The target is a carrier domain-containing protein from Gammaproteobacteria.

Target sequence: MTISSTTKEFILSCLEKVGVDNRKLAAIAQGADIYGPEGLLDSIHLVGFIAEMGEWMEARTEVSGSFFDILDGDLFENFKNINQIESLLSRRFSDVSFSS

Starting nanobody, numbered sequentially along its chain: EVQLVESGGGLVQAGGSLRLSCAASGFTVSDAIMGWYRQAPGKQRVVVASIIKRGGTLYPDSVKGRFTISRDNAKNTVYLQMNSLKPEDTAVYYCAKLDLSYGLEYHWGQGTQVTVSS

The predicted pose of the binder on its target:
Amino acid sequence: MTISSTTKEFILSCLEKVGVDNRKLAAIAQGADIYGPEGLLDSIHLVGFIAEMGEWMEARTEVSGSFFDILDGDLFENFKNINQIESLLSRRFSDVSFSS
Amino acid sequence: EVQLVESGGGLVQAGGSLRLSCAASGFTVSDAIMGWYRQAPGKQRVVVASIIKRGGTLYPDSVKGRFTISRDNAKNTVYLQMNSLKPEDTAVYYCAKLDLSYGLEYHWGQGTQVTVSS
Repeated sequence: MTISSTTKEFILSCLEKVGVDNRKLAAIAQGADIYGPEGLLDSIHLVGFIAEMGEWMEARTEVSGSFFDILDGDLFENFKNINQIESLLSRRFSDVSFSS
Repeated sequence: EVQLVESGGGLVQAGGSLRLSCAASGFTVSDAIMGWYRQAPGKQRVVVASIIKRGGTLYPDSVKGRFTISRDNAKNTVYLQMNSLKPEDTAVYYCAKLDLSYGLEYHWGQGTQVTVSS
């Protein structure tokens, strides 16, 4: 399945960059938990993933503070699964293109 | 060689403050993603603060508003200011460098013990 030009594609690319293997990427794409009791990432990989997104967002959008407003919320609830992250990004960054 | 040396841990009363320091060598802290993690007895190591290259910071809700990560690029040092300390903050605190250049790689310091008495 191709997920081109979507916020989910951006999320998956950041996960891949921090070393999440293809089996976990496929599960996450289908809604598996990213972080939490059943989550596929530990705190270490979660921080790497969030940092990658943050570096990308701040470099491209000049949207100071907005990405970290997301992180000022309930970190673990907002990053539970790919749909929660997509929803958060769409609500807070509706004018940002996540496509390459 | 990447080296991270933590200092500033110790025993403190609940409600008190501590400032942890992480002296870095072998790289420039402003060119790296840096963080503080803690590990309480019987628990996994978890993030308490991180700072990305452009200066954005991340905190879990449990420490937000009480802990502040900062860096002094002239001294190549990262700090964790911990205020309003609680007994549940008792842990070994680790400084870490995160490298994403060729996949995820972490470099850890030795850890410094923080004990918060009630």

All structures and binding outcomes here are computed predictions, and none comes from an assay.

The first mutant carries Y106W in the binder's CDR3, where Tyr106 rests against target Ile44 and hydrogen-bonds to its backbone. Taken alone, this mutant is predicted to bind less tightly than the starting design, which serves as the reference. Tryptophan keeps the contact with Ile44 but loses the hydrogen bond, and its bulkier ring probably fits less comfortably. The mutation is set aside.

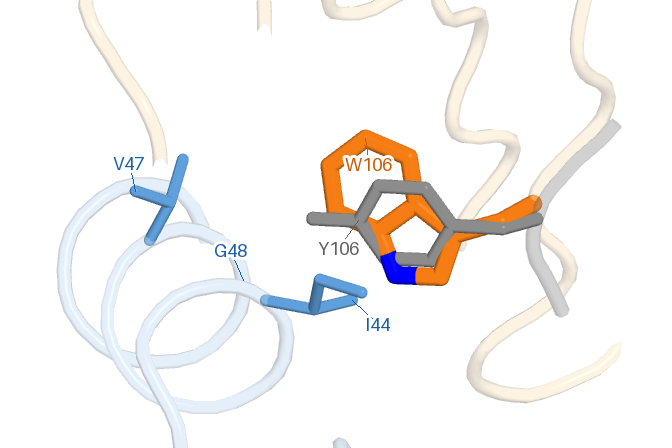
Y106W, with the old side chain in gray, the new one in orange, and target Ile44, Val47 and Gly48 in blue. Only one of the repeated predictions is pictured each time, with dashes for its possible hydrogen bonds; only those that persist from model to model count as bonds in the text.

L58Y changes a CDR2 leucine that lies against target Ile50 and Leu71. According to the structural model, the mutation greatly decreases binding. The mutant cannot be placed on the target with confidence, so it offers no new contacts to interpret. One possibility is that a large ring with a polar tip does not suit this hydrophobic patch. The binder keeps Leu58.

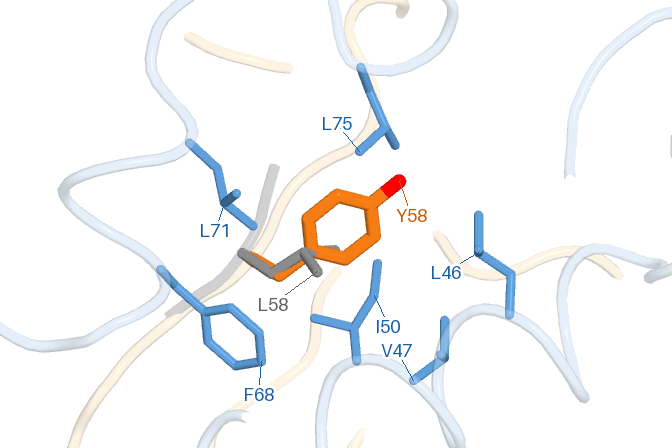
L58Y among target Val47, Ile50, Phe68, Leu71 and Leu75.

L98S alters a CDR3 leucine that only grazes target Val47, Gly48 and Ala51. For this mutant, we'd expect weaker binding than the reference's. Serine makes no lasting contact with the target, which suggests that even a lightly engaged leucine helps by covering nonpolar surface or supporting its own loop. The reference is unchanged.

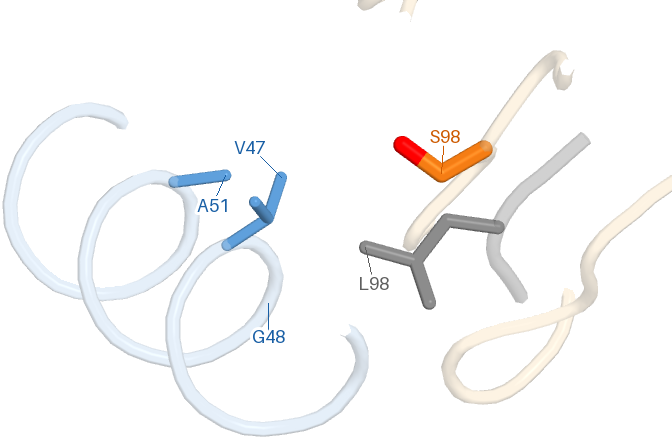
L98S opposite target Val47, Gly48 and Ala51.

In CDR1, I33L replaces an isoleucine that touches target Ala51. On its own, the mutation is predicted to make the binder hold more tightly than the reference. Leu33 keeps that contact and also reaches target Val47, while binder Leu98 settles against target Ile44. The two side chains are the same size, so the gain likely comes from shape: leucine branches farther from the backbone. The I33L mutant becomes the reference.

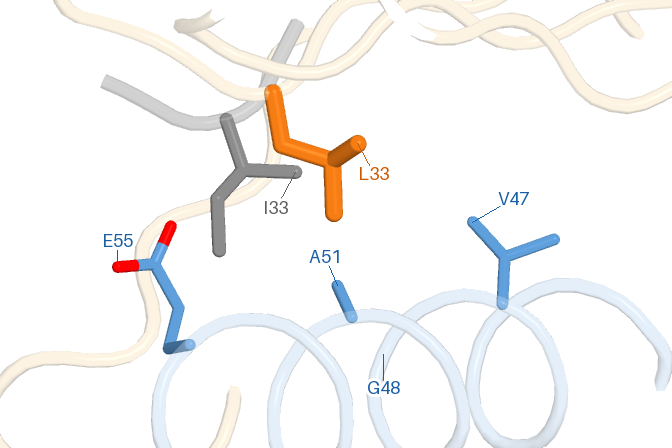
I33L with target Val47, Gly48, Ala51 and Glu55.

I52Y changes a CDR2 residue that, in the new reference, contacts target Phe68. In the structural model, the mutation increases binding. Tyr52 spreads across target Val47, Ile50, Ala51 and Phe68 and hydrogen-bonds to the backbone of that valine. Binder Ser50 also meets target Val47, although binder Leu33 loses target Ala51 and binder Tyr37 loses target Val47. A broad ring with a polar anchor seems to outweigh those losses, and I33L/I52Y is carried forward as the reference.

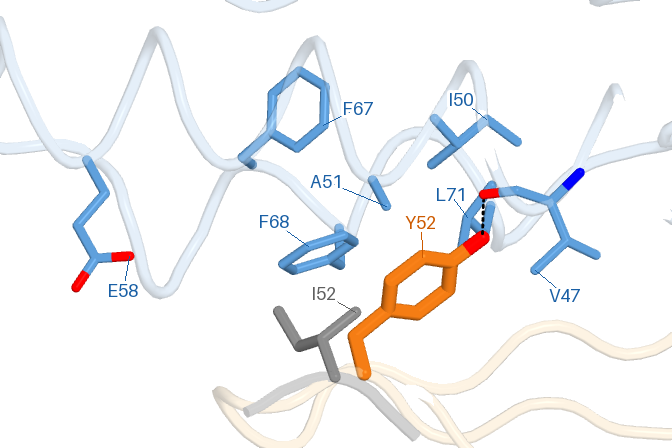
I52Y beside target Val47, Ile50, Ala51 and Phe68.

L58Y is now tried on this background, where binder Leu58 sits against target Val47, Leu71 and Leu75. We'd expect this mutant to bind far more weakly than the reference. Tyrosine lies against target Leu75 and Phe76 instead. Some contacts form elsewhere, but binder Leu33, Tyr37 and Val47 lose their packing against target Val47, Ile44 and Ser43, respectively. The ring probably cannot occupy the leucine's place and shifts the wider interface, so Leu58 stays.

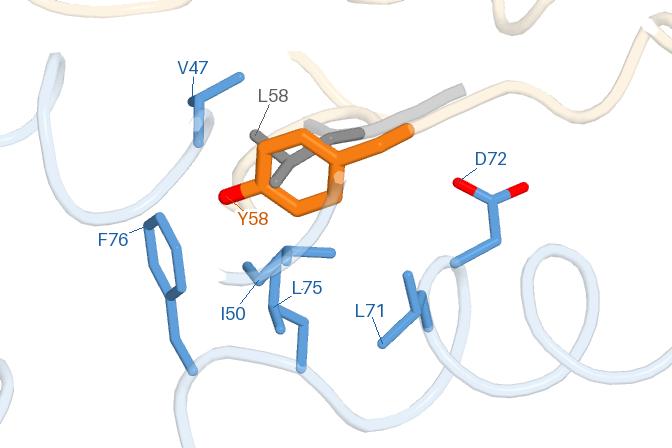
L58Y with target Val47, Leu71, Leu75 and Phe76.

Y106L puts an aliphatic side chain in place of the CDR3 tyrosine, which in the current reference touches target Ile44 without a hydrogen bond. Taken alone, the mutant is predicted to bind about as tightly as the reference. Leucine still covers Ile44, though binder Tyr52 loses its packing against target Val47 and binder Leu104 parts from target Val18. An aromatic ring appears unnecessary at position 106, but with no predicted gain the mutation is not kept.

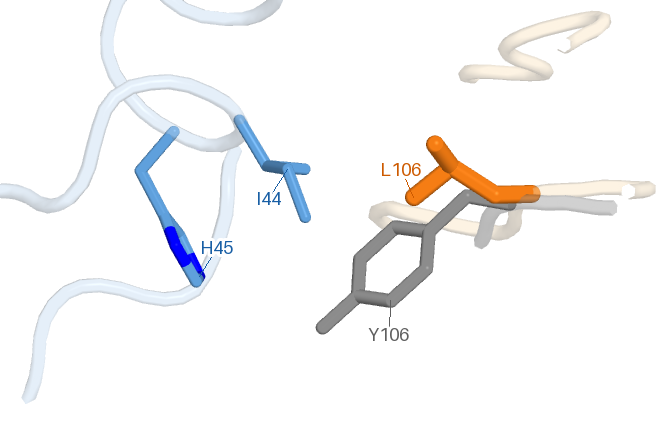
Y106L next to target Ile44 and His45.

Y52L replaces the CDR2 tyrosine that spans target Val47, Ile50, Ala51 and Phe68 and bonds to the target backbone. According to the model, this decreases binding. Leucine retains only Phe68, and binder Ser50 loses target Val47. New contacts from binder Leu33 to target Ala51 and binder Tyr37 to target Ser43 apparently do not compensate. Like the earlier isoleucine, leucine lacks the reach and the hydroxyl that likely make Tyr52 useful, and the tyrosine is retained.

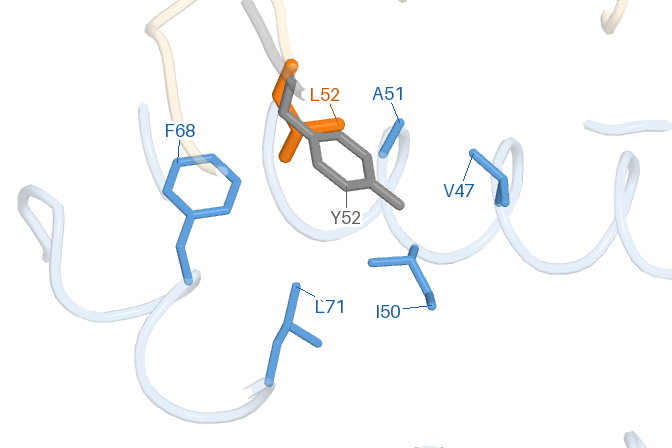
Y52L facing target Val47, Ile50, Ala51 and Phe68.

Y106P introduces proline where the binder's tyrosine leans on target Ile44. Here we'd expect weaker binding than the reference's. Proline hardly reaches Ile44, and binder Leu104 loses target Val18 and His45. Binder Leu100 moves from target Ala51 to Ile44, while binder Tyr37 gains a hydrogen bond to the backbone of target Ser43. Since leucine is tolerated here, proline's short reach or constrained backbone is the likely problem. The reference stands.

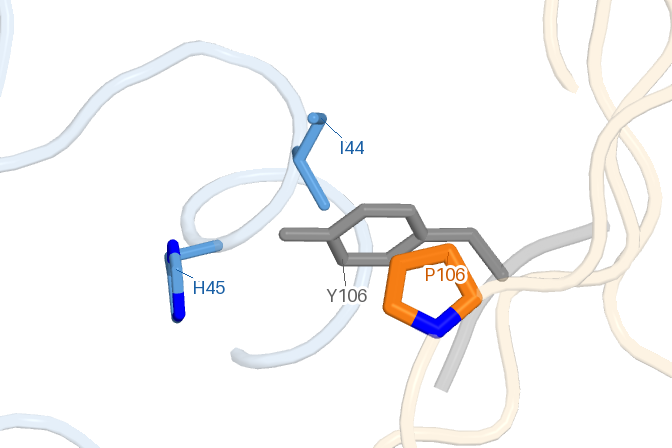
Y106P near target Ile44 and His45.

Also in CDR3, L104T changes a leucine that contacts target Val18, Ile44 and His45. By itself, this mutation is predicted to loosen binding relative to the reference. Threonine only brushes target Lys17 and Val18. Binder Tyr106 gains a hydrogen bond to the backbone of target Ile44, but binder Ser50 and Tyr52 no longer press against target Val47. A shorter, more polar side chain probably leaves the patch poorly covered, and the mutation is dropped.

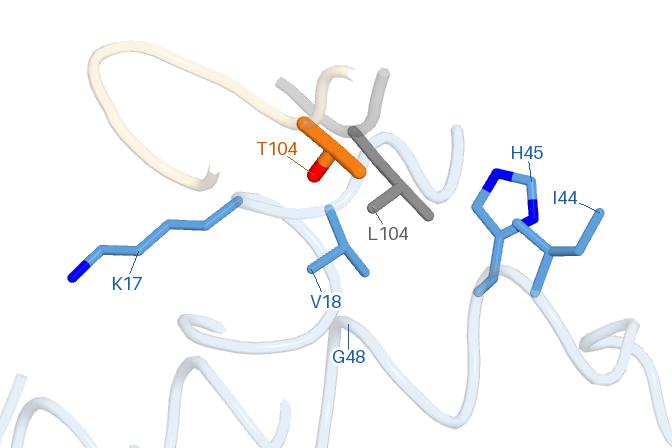
L104T with target Lys17, Val18, Ile44 and His45.

L104W places a large aromatic residue at the same position, where leucine bridges target Val18, Ile44 and His45. The model predicts a decrease in binding. Tryptophan touches target Val18 and Gly48 but gives up Ile44 and His45, and the losses elsewhere include a salt bridge between binder Lys53 and target Glu55. Extra hydrophobic bulk seems a poor substitute for a matching shape, so Leu104 remains.

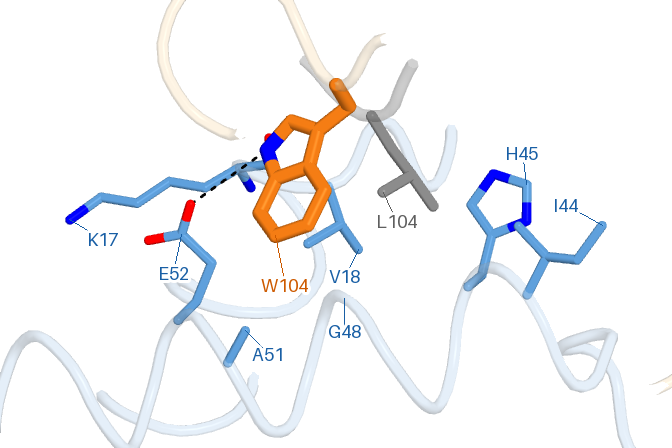
L104W among target Val18, Ile44, His45 and Gly48.

S50M lengthens a small CDR2 residue that touches target Val47. For this mutant, binding is expected to be weaker than the reference's. Methionine still meets that valine, but binder Leu33 and Tyr52 lose their contacts with it, including the tyrosine's hydrogen bond. Despite gains elsewhere, such as binder Pro60 against target Phe76, the longer side chain probably crowds its neighbors away. The binder keeps Ser50.

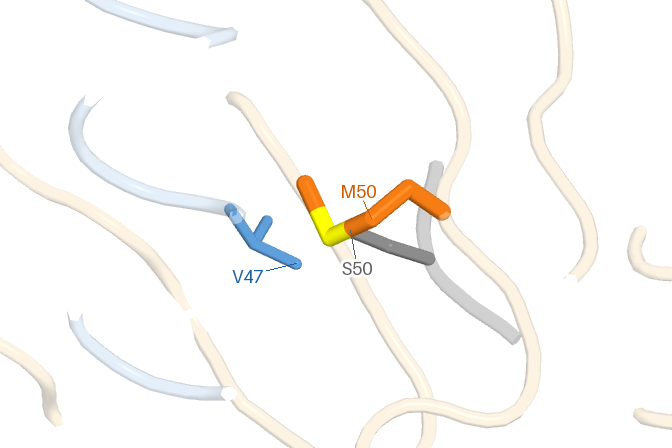
S50M beside target Val47.

L98Y changes the CDR3 leucine that now rests on target Val47. Considered alone, the mutant is predicted to bind less tightly than the reference. Tyrosine touches the same residue and nothing else changes, so the contacts do not explain the result. Together with L98S, it suggests a preference for a medium-sized nonpolar side chain, and Leu98 is retained.

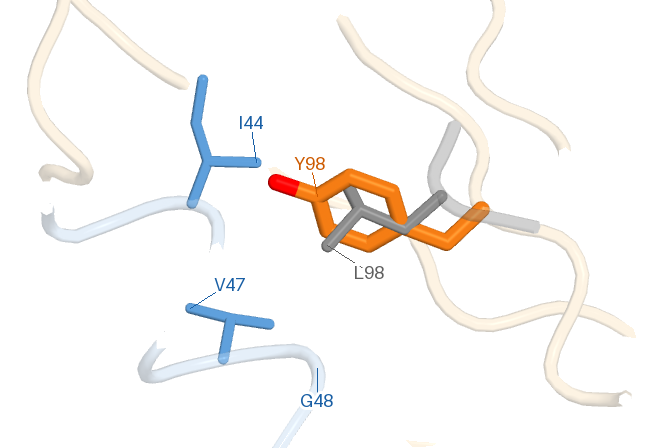
L98Y with target Ile44, Val47 and Gly48.

L104S substitutes serine for the CDR3 leucine lying across target Val18, Ile44 and His45. According to the structural model, binding decreases. Serine keeps only Val18. Binder Tyr106 again gains its hydrogen bond to target Ile44, while binder Tyr52 loses its packing against target Val47. Serine, threonine and tryptophan all fail to span the patch that leucine covers, which may be why each falls short. The reference does not change.

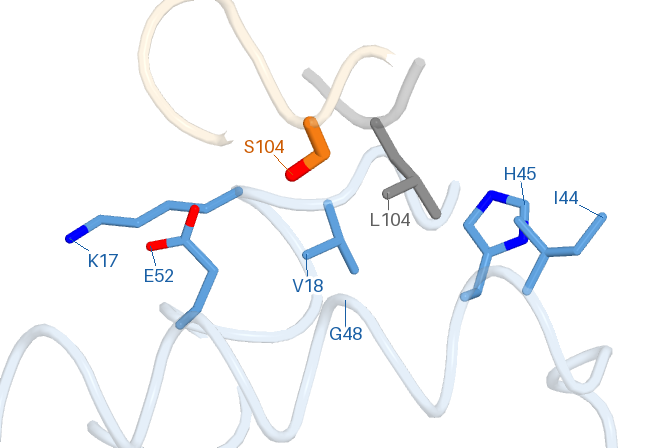
L104S opposite target Val18, Ile44 and His45.

L58I swaps the CDR2 leucine touching target Val47, Leu71 and Leu75 for its isomer. We'd expect the mutant to bind more weakly than the reference. Isoleucine contacts target Ile50, Phe68 and Leu71, while binder Ser50 loses target Val47 and binder Tyr52 loses its packing against target Val47 and Ile50. Branching next to the backbone likely redirects the side chain and disturbs these neighbors. The mutation is not carried forward.

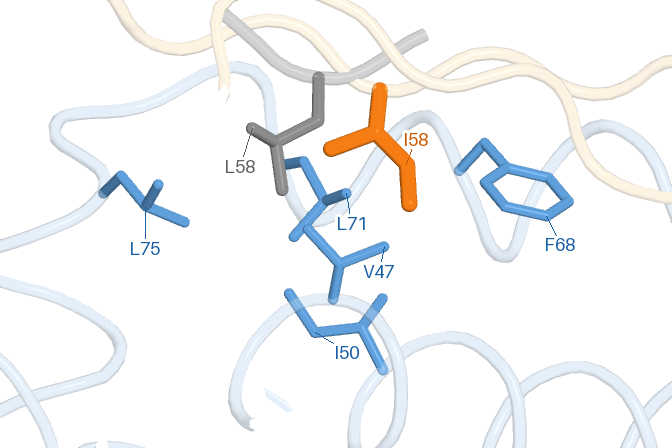
L58I among target Val47, Ile50, Phe68, Leu71 and Leu75.

G103A adds a methyl group to a CDR3 glycine that makes only glancing contact with target Lys17. Taken alone, this mutant is expected to bind as tightly as the reference. Alanine's contact with Lys17 is just as faint, suggesting a peripheral position where a methyl has little to gain or obstruct. The reference keeps its glycine.

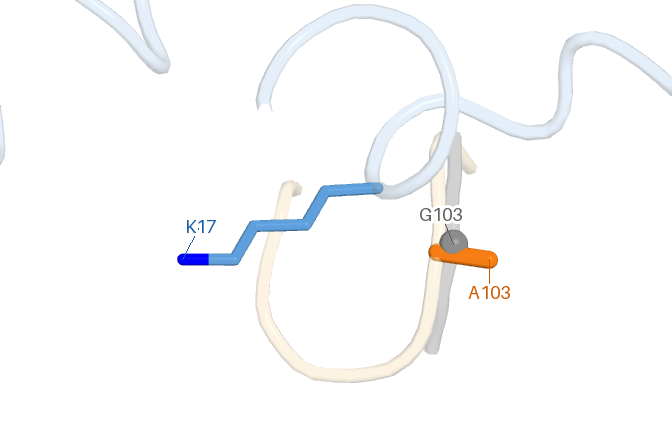
G103A near target Lys17.

L58F puts a purely nonpolar ring where binder Leu58 meets target Val47, Leu71 and Leu75. In the model, the mutation decreases binding. Phenylalanine retains those partners and adds target Leu46 and Ile50, but binder Ser50 loses target Val47 and binder Asp61 loses target Asp74. Touching more residues need not mean fitting better, and the ring may wedge nearby surfaces apart. Leu58 stays.

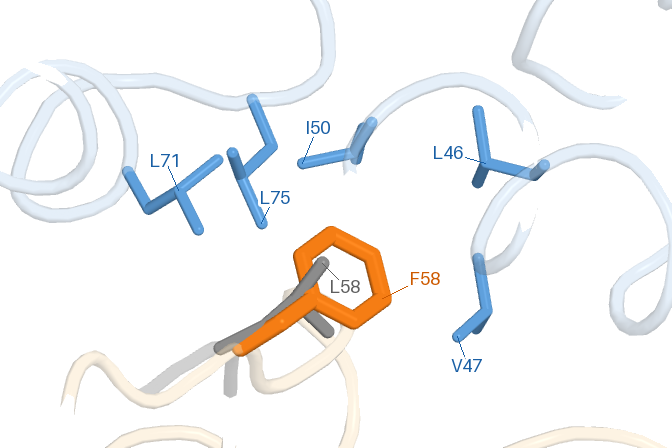
L58F with target Leu46, Val47, Ile50, Leu71 and Leu75.

R54S replaces a CDR2 arginine that lies against target Glu58 and forms a salt bridge with it. For this mutant, we'd expect stronger binding than the reference's. Serine gives up the salt bridge and contacts target Phe68. Charge pairs at a surface can contribute little once the costs of shedding water and ordering a long side chain are paid, and a small residue may simply fit better here. I33L/I52Y/R54S becomes the reference.

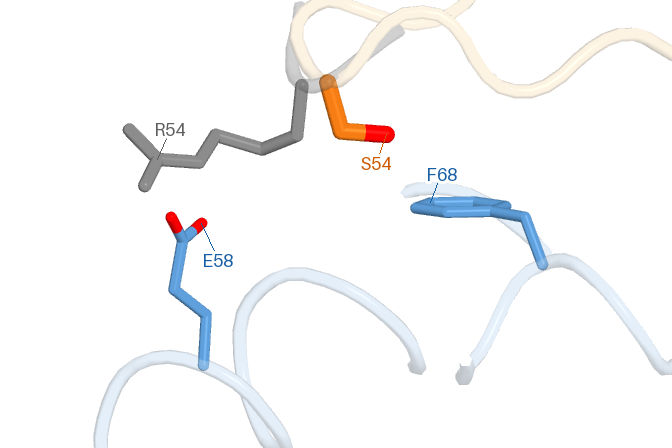
R54S with target Glu58 and Phe68.

L58V shortens the CDR2 leucine, which still contacts target Val47, Leu71 and Leu75. On its own, the mutation is predicted to leave binding far weaker than the reference's. Valine reaches only Leu71. Binder Ser50 loses target Val47, binder Ser54 loses target Phe68, and binder Asp61 loses its hydrogen bond to the backbone of target Leu75. Valine probably combines isoleucine's awkward branching with too little length, and the mutation is rejected.

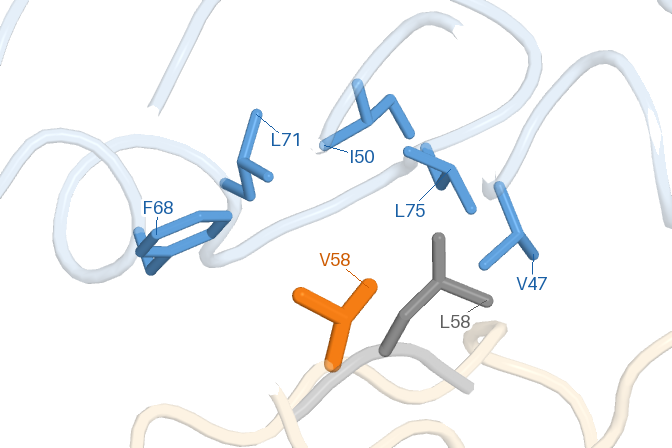
L58V facing target Val47, Phe68, Leu71 and Leu75.

The best design overall is I33L/I52Y/R54S, which has a confidently modelled interface and is predicted to bind far better than the start.

Its sequence is: EVQLVESGGGLVQAGGSLRLSCAASGFTVSDALMGWYRQAPGKQRVVVASIYKSGGTLYPDSVKGRFTISRDNAKNTVYLQMNSLKPEDTAVYYCAKLDLSYGLEYHWGQGTQVTVSS

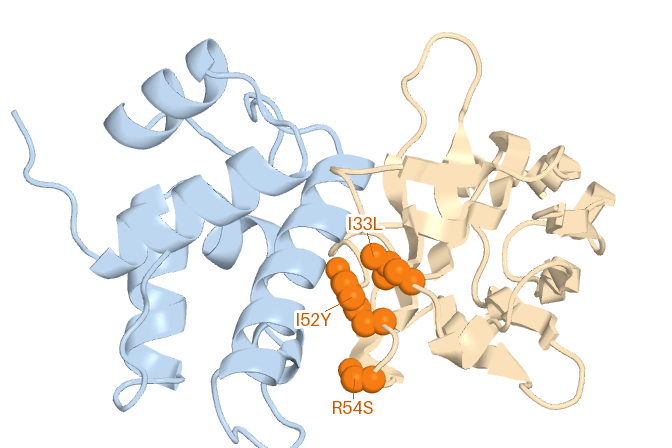
The whole final complex, with the target in pale blue, the binder in pale orange and the side chains changed by I33L/I52Y/R54S as orange spheres.

Against this target, the predictions favor closely fitted nonpolar side chains over the helical surface formed by Ile44, Val47, Ile50 and Ala51 and the adjoining Phe68, Leu71 and Leu75. Target Val47 is the hub. Around it, the binder does best with leucine at 33, a small serine at 50, and a tyrosine at 52 that combines broad packing with a hydrogen bond to the target backbone. Serine is preferred to arginine at binder position 54, even at the cost of a salt bridge. Position 58 appears the most demanding and calls for leucine: isoleucine and phenylalanine weaken predicted binding, and valine and tyrosine weaken it greatly.

In CDR3, the predictions favor leucine at 98, against target Ile44 and Val47, and at 104, across target Val18, Ile44 and His45. Position 106 can cover target Ile44 with either tyrosine or leucine, and 103 accepts glycine or alanine. Binder Leu100 and the framework residues Tyr37, Val47, Asp61, Lys64 and Trp108 also contact the target, though no mutant tests them. The changes to avoid, as modelled, are small polar residues at 98 or 104, proline at 106, an aliphatic replacement for the ring at 52, and added bulk at 50, 58, 98, 104 or 106.